Interviewer: How does an antibody grip a mostly helical site that mixes greasy side chains with charged ones and an exposed loop? The target is a gene transfer agent family protein from Aurantimonadaceae, possibly a single domain.

Its sequence is: MNPVRQFFGDAERDFALSETLVVEIERKAGVGIGSFWKRLMSGDYFLADPFEVVRLALVGGGTDPQEAKALVETYARPRPVQETVLLALEILGTFLVGVDSEEAGA

The starting Fv, with heavy (HC) and light (LC) chains each numbered sequentially, is: VH: QVQLLESGGKLVKPGGSLRLSCAASGFTGLPLSEIWIRQAPGKGLEWISYIPLYLRKIIYADSLMGRFTISRDNAKNSLYLQMNSLRTEDTAVYYCARSDLPGPDSSGNLNAFDHWGQGTLVTVSS VL: DIVMTQSPLSLPVTPGEPASISCRSSQSPKDFFGDELLEWYLQKPGQSPQLLIYLVSNRFSGVPDRFSGSGSGTDFTLKISRVEAEDAGVYYCMQLGKGSATFGGGTKVEIK

Designer: It has to cover nonpolar surface while satisfying polar groups. All structures here are modeled, so read every binding effect as a prediction. Initially, HC Y54 and LC F33 lie against target W37 and M41, while salt bridges join HC R56 to target E90 and LC D35 to target K38. Residues without HC or LC belong to the target.

Interviewer: With that design as the template, is HC P102->Q expected to increase affinity?

Designer: No, a decrease is expected. The proline, in CDR-H3, rests against S42 and G43, whereas the glutamine candidate has no reliable placement. The ring may hold the loop in shape. The template stays.

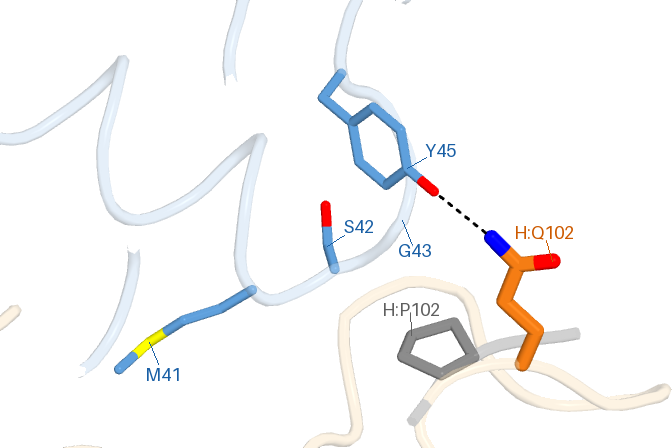
HC P102->Q near target M41, S42, G43 and Y45, with the old side chain gray, the new one orange and target residues blue. These views use one predicted model apiece and draw its polar contacts as dashes; some don't hold up in repeat predictions, and the text doesn't count them.

Interviewer: If the template acquires HC G103->P and HC L110->Y, which way would binding move?

Designer: Upward, the prediction says. In CDR-H3, the new proline grazes G43 and Q82 where glycine made no steady contact, and tyrosine covers M41 as leucine did. HC P104 gains Y45, and HC L101 gains a backbone hydrogen bond to Q82. A stiffer loop or a broader ring could be responsible. Both substitutions enter the template.

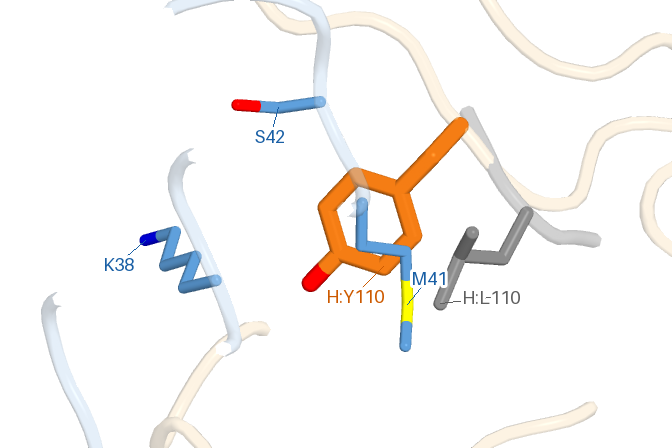
HC L110->Y with target K38, M41 and S42.

Interviewer: Is binding impaired by HC P103->R?

Designer: No, predicted binding is preserved. Arginine brushes G43 and Q82 just as proline does, although HC D105 loses a backbone hydrogen bond to G43. So light a contact may leave room for either side chain. We keep proline.

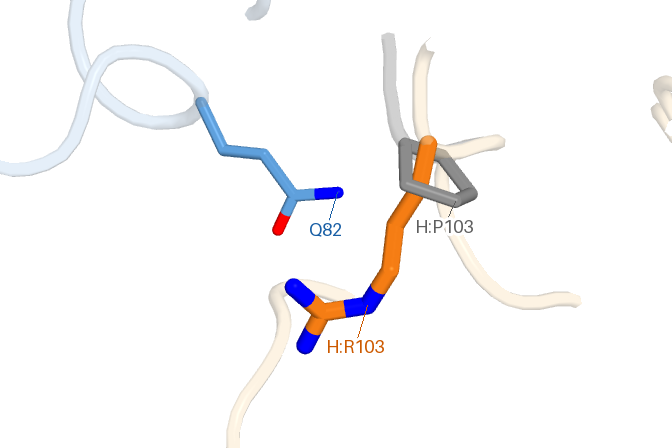
HC P103->R beside target Q82.

Interviewer: Is the candidate with HC L101->P and LC F33->S predicted to strengthen or weaken binding?

Designer: Predicted to strengthen it. Proline keeps leucine's backbone hydrogen bond and packing with Q82, and trades V85 for L86. HC P102 gains a backbone hydrogen bond to Y45, while HC L30 lets go of Q82 and E83. In CDR-L1, serine only skims W37 and K38, giving up phenylalanine's broad coverage. A better-seated CDR-H3 may outweigh those losses, though this pair alone can't assign credit. Both are carried forward.

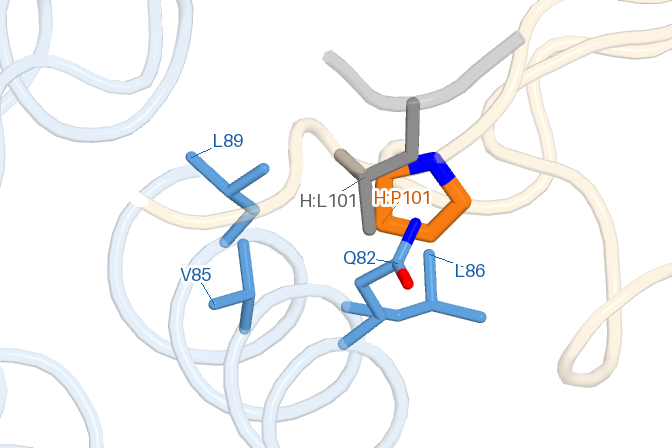
HC L101->P among target Q82, V85, L86 and L89.

Interviewer: Would HC P101->T with HC G108->T disrupt binding?

Designer: Yes, predicted binding is severely disrupted. In the template, the proline sits against Q82 and L86, and the glycine bonds backbone to backbone with S42. The candidate has no dependable pose. Branched threonine could distort the loop at either position, and neither is kept.

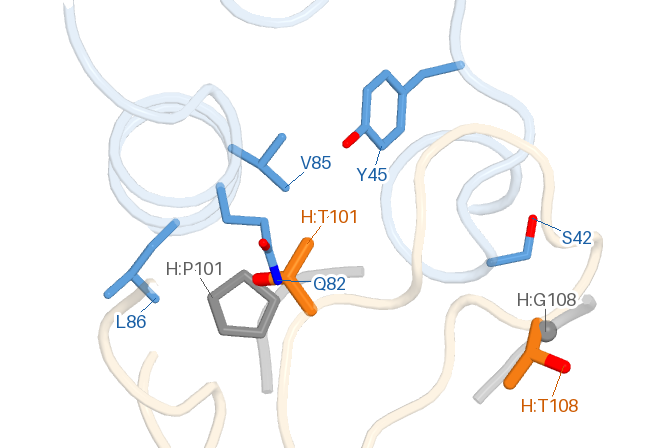
HC P101->T and HC G108->T, overlaid on the template's pose, near target S42, Q82 and L86.

Interviewer: Are HC P103->R and HC G108->F together expected to increase affinity?

Designer: No, a large decrease is expected, with no trustworthy docking. HC P103 now lies against Q82, and HC G108 holds S42. Arginine was tolerated earlier, which casts suspicion on replacing glycine where the backbones meet. But that was a different template, so blame remains uncertain. Both are dropped.

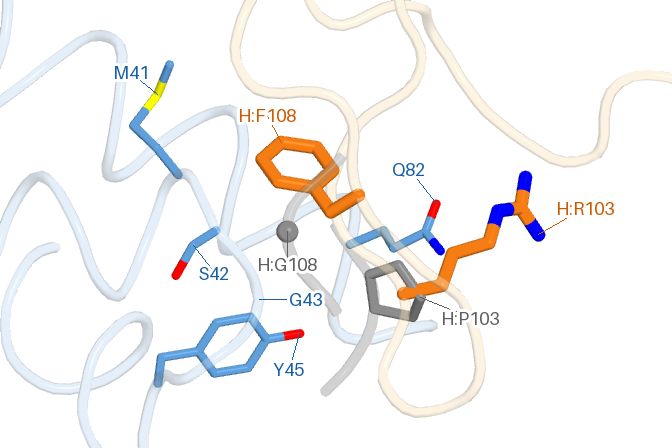
HC P103->R and HC G108->F near target S42, G43 and Q82.

Interviewer: Suppose the template acquires HC P102->I. Where does binding go?

Designer: Sharply downward, in the prediction. Proline nestles against M41, S42 and G43 and hydrogen-bonds to Y45 through its backbone. The isoleucine candidate can't be placed with confidence. Since polar glutamine also lost, ring shape probably matters more than greasiness. Proline stays.

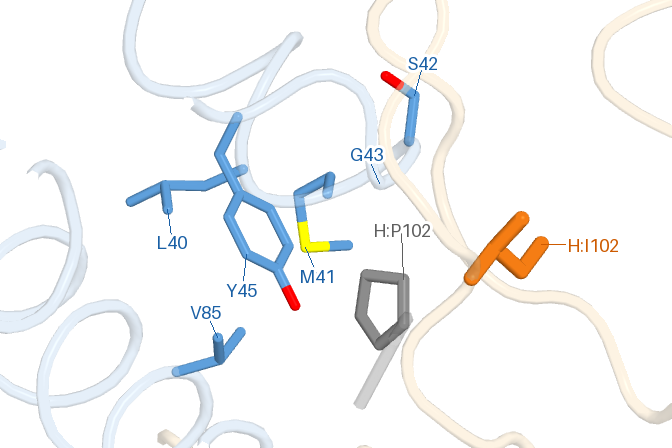
HC P102->I, overlaid on the template's pose, with target M41, S42, G43 and Y45.

Interviewer: Is binding impaired by HC P102->R plus HC Y110->R?

Designer: Yes, heavily impaired in the model, and the pose is unresolved. Both original rings touch M41, a nonpolar surface that seems ill suited to long, charged side chains. Losing the proline could explain the result by itself. The template stands.

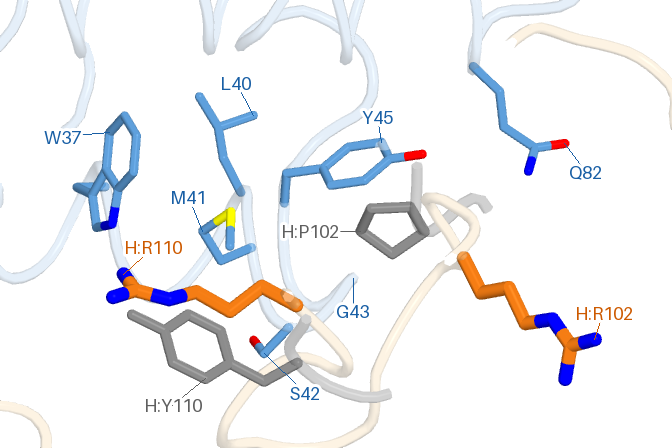
HC P102->R and HC Y110->R, overlaid on the template's pose, around target M41, S42 and Y45.

Interviewer: Is HC D114->E predicted to strengthen or weaken binding?

Designer: Predicted to strengthen it. Neither acid, at the base of CDR-H3, steadily touches the target. Further up the loop, HC S106 takes over the G43 backbone bond from HC D105 and swaps a hydrogen bond with S42 for one with D44. The longer side chain may reposition the loop, but the contacts don't show how. This becomes the template.

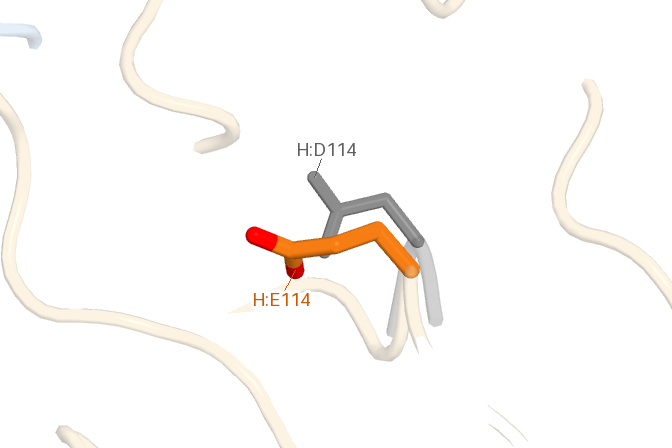
HC D114->E, with no target residue close enough to draw.

Interviewer: Would HC D105->G disrupt binding?

Designer: Yes, modeled binding weakens. Aspartate only grazes G43, while glycine forms a backbone hydrogen bond with it. However, HC S106 loses its bonds to G43 and D44, and HC Y54 loses L89. Added flexibility apparently costs more than the new bond returns. Aspartate stays.

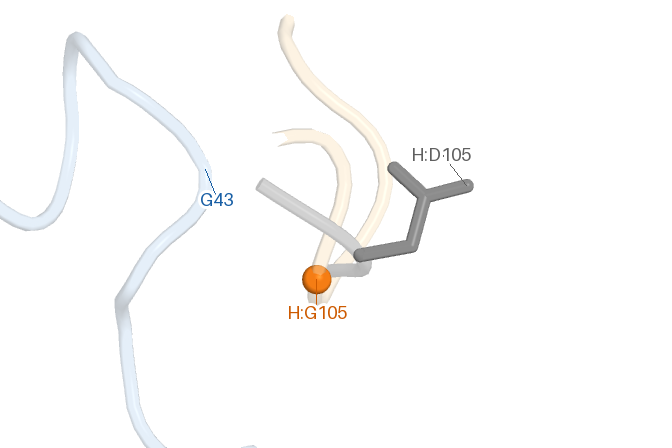
HC D105->G beside target G43.

Interviewer: Are LC S33->L and LC D35->E expected to increase affinity?

Designer: No, a steep decrease is expected. The template's serine lightly touches W37 and K38, and its aspartate pairs with K38. The candidate finds no convincing arrangement. Charge is conserved, so extra bulk or reach in CDR-L1 may be the trouble. Neither is adopted.

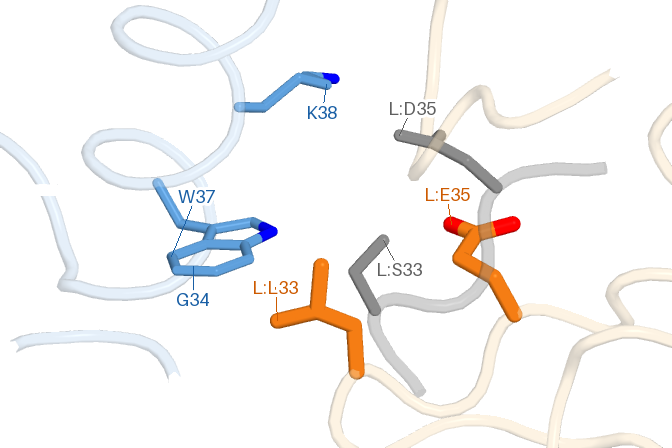
LC S33->L and LC D35->E with target G34, W37 and K38.

Interviewer: If the template takes HC P101->L and LC F32->Y, which way does binding move?

Designer: Far downward, by prediction. Leucine shifts from L86 back to V85. HC L30 regains Q82 and E83, but HC P102 loses V85 and its bond to Y45. In CDR-L1, phenylalanine covers W37, L96 and V97, while tyrosine misses V97. Its hydroxyl may suit that greasy patch poorly. The template is unchanged.

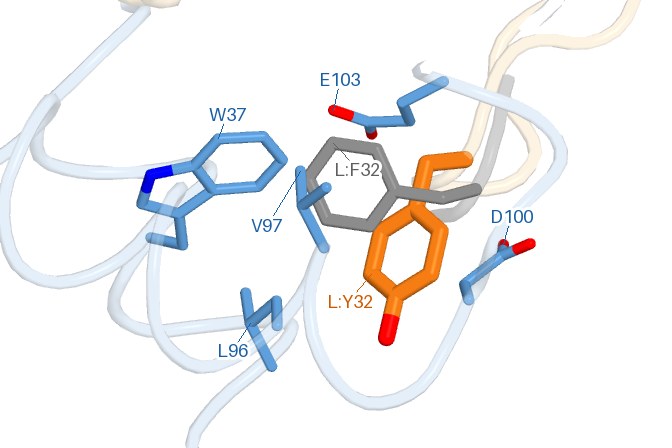
LC F32->Y near target W37, L96 and V97.

Interviewer: Is binding impaired by LC F32->Y with LC S33->L?

Designer: Yes, greatly impaired in the model, with no credible pose. The substitutions add polarity against W37, L96 and V97, and bulk beside K38. Each has appeared in another losing pair, so either could be responsible. Both are set aside.

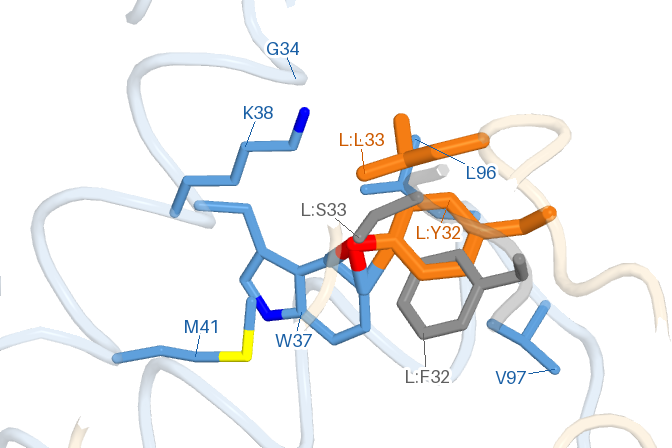
LC F32->Y and LC S33->L near target W37, K38, L96 and V97.

Interviewer: Is HC P101->L alone predicted to strengthen or weaken binding?

Designer: Predicted to weaken it. Leucine keeps Q82 and again exchanges L86 for V85. HC P102 loses its Y45 bond, and HC Y54 loses M41. This isolates a benefit of proline, probably in positioning its neighbor, so it stays. The drop is smaller than with LC F32->Y included, suggesting tyrosine carries its own cost.

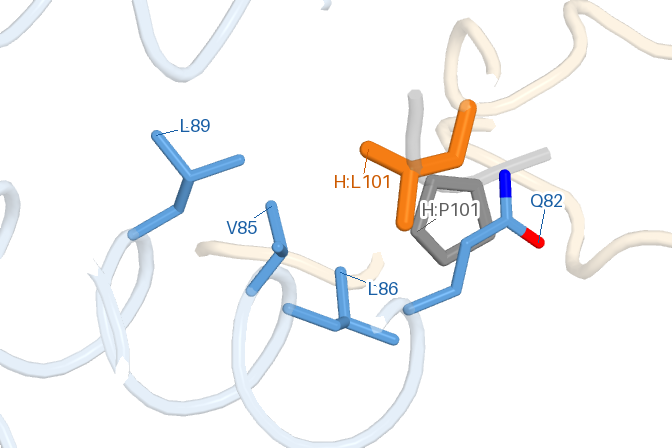
HC P101->L among target Q82, V85, L86 and L89.

Interviewer: Would HC L53->Y with LC F32->Y disrupt binding?

Designer: Yes, the predicted loss is large. In CDR-H2, tyrosine just grazes E90, as leucine did, but HC R56 loses its salt bridge there. LC Y32 retains W37, L96 and V97 and even hydrogen-bonds to W37, so lost packing can't be its general fault. Burying a hydroxyl may be costly, and the broken bridge may contribute. Neither is kept.

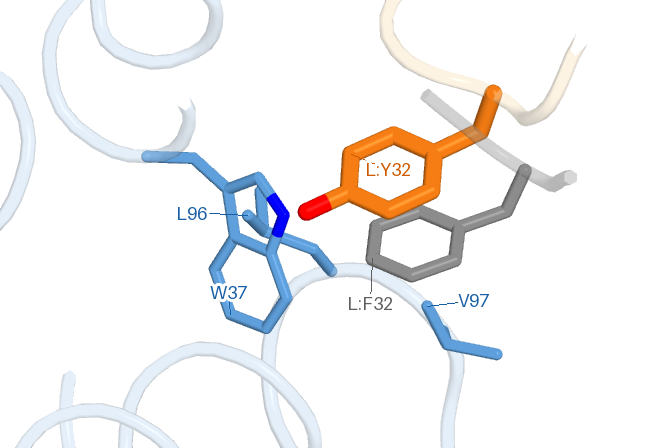
LC F32->Y against target W37, L96 and V97.

Interviewer: Which design is best overall?

Designer: The one carrying HC L101->P, HC G103->P, HC L110->Y, HC D114->E and LC F33->S. It is predicted to bind far better than the start, with moderate confidence in its interface.

Its sequence is: VH: QVQLLESGGKLVKPGGSLRLSCAASGFTGLPLSEIWIRQAPGKGLEWISYIPLYLRKIIYADSLMGRFTISRDNAKNSLYLQMNSLRTEDTAVYYCARSDPPPPDSSGNYNAFEHWGQGTLVTVSS VL: DIVMTQSPLSLPVTPGEPASISCRSSQSPKDFSGDELLEWYLQKPGQSPQLLIYLVSNRFSGVPDRFSGSGSGTDFTLKISRVEAEDAGVYYCMQLGKGSATFGGGTKVEIK

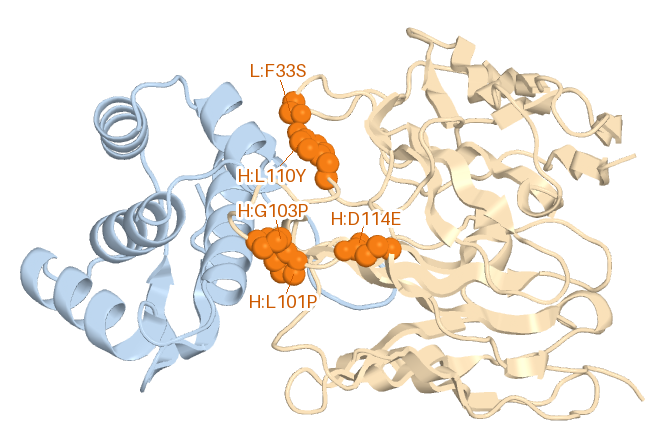
The final complex, with the target pale blue, the binder pale orange and side chains that differ from the start as orange spheres.

Interviewer: What does this target want from a binder?

Designer: The predictions favor a proline-rich CDR-H3, with HC P101 against Q82 and L86 and HC P102 against M41, G43, Y45 and V85. HC P103 seems less exacting. HC S106 and HC G108 supply hydrogen bonds to the loop around G43, apparently helped indirectly by HC E114 and HC D105.

Aromatic rings cover the greasy surface: HC Y54 on W37, M41 and L89, HC Y110 on M41, and LC F32 on W37, L96 and V97. HC R56 and LC D35 provide opposite charges for E90 and K38.

The predictions argue against replacing HC P101 or HC P102, or loosening the loop at HC D105. On evidence from paired substitutions only, they also disfavor enlarging HC G108 or LC S33, and adding a hydroxyl to LC F32.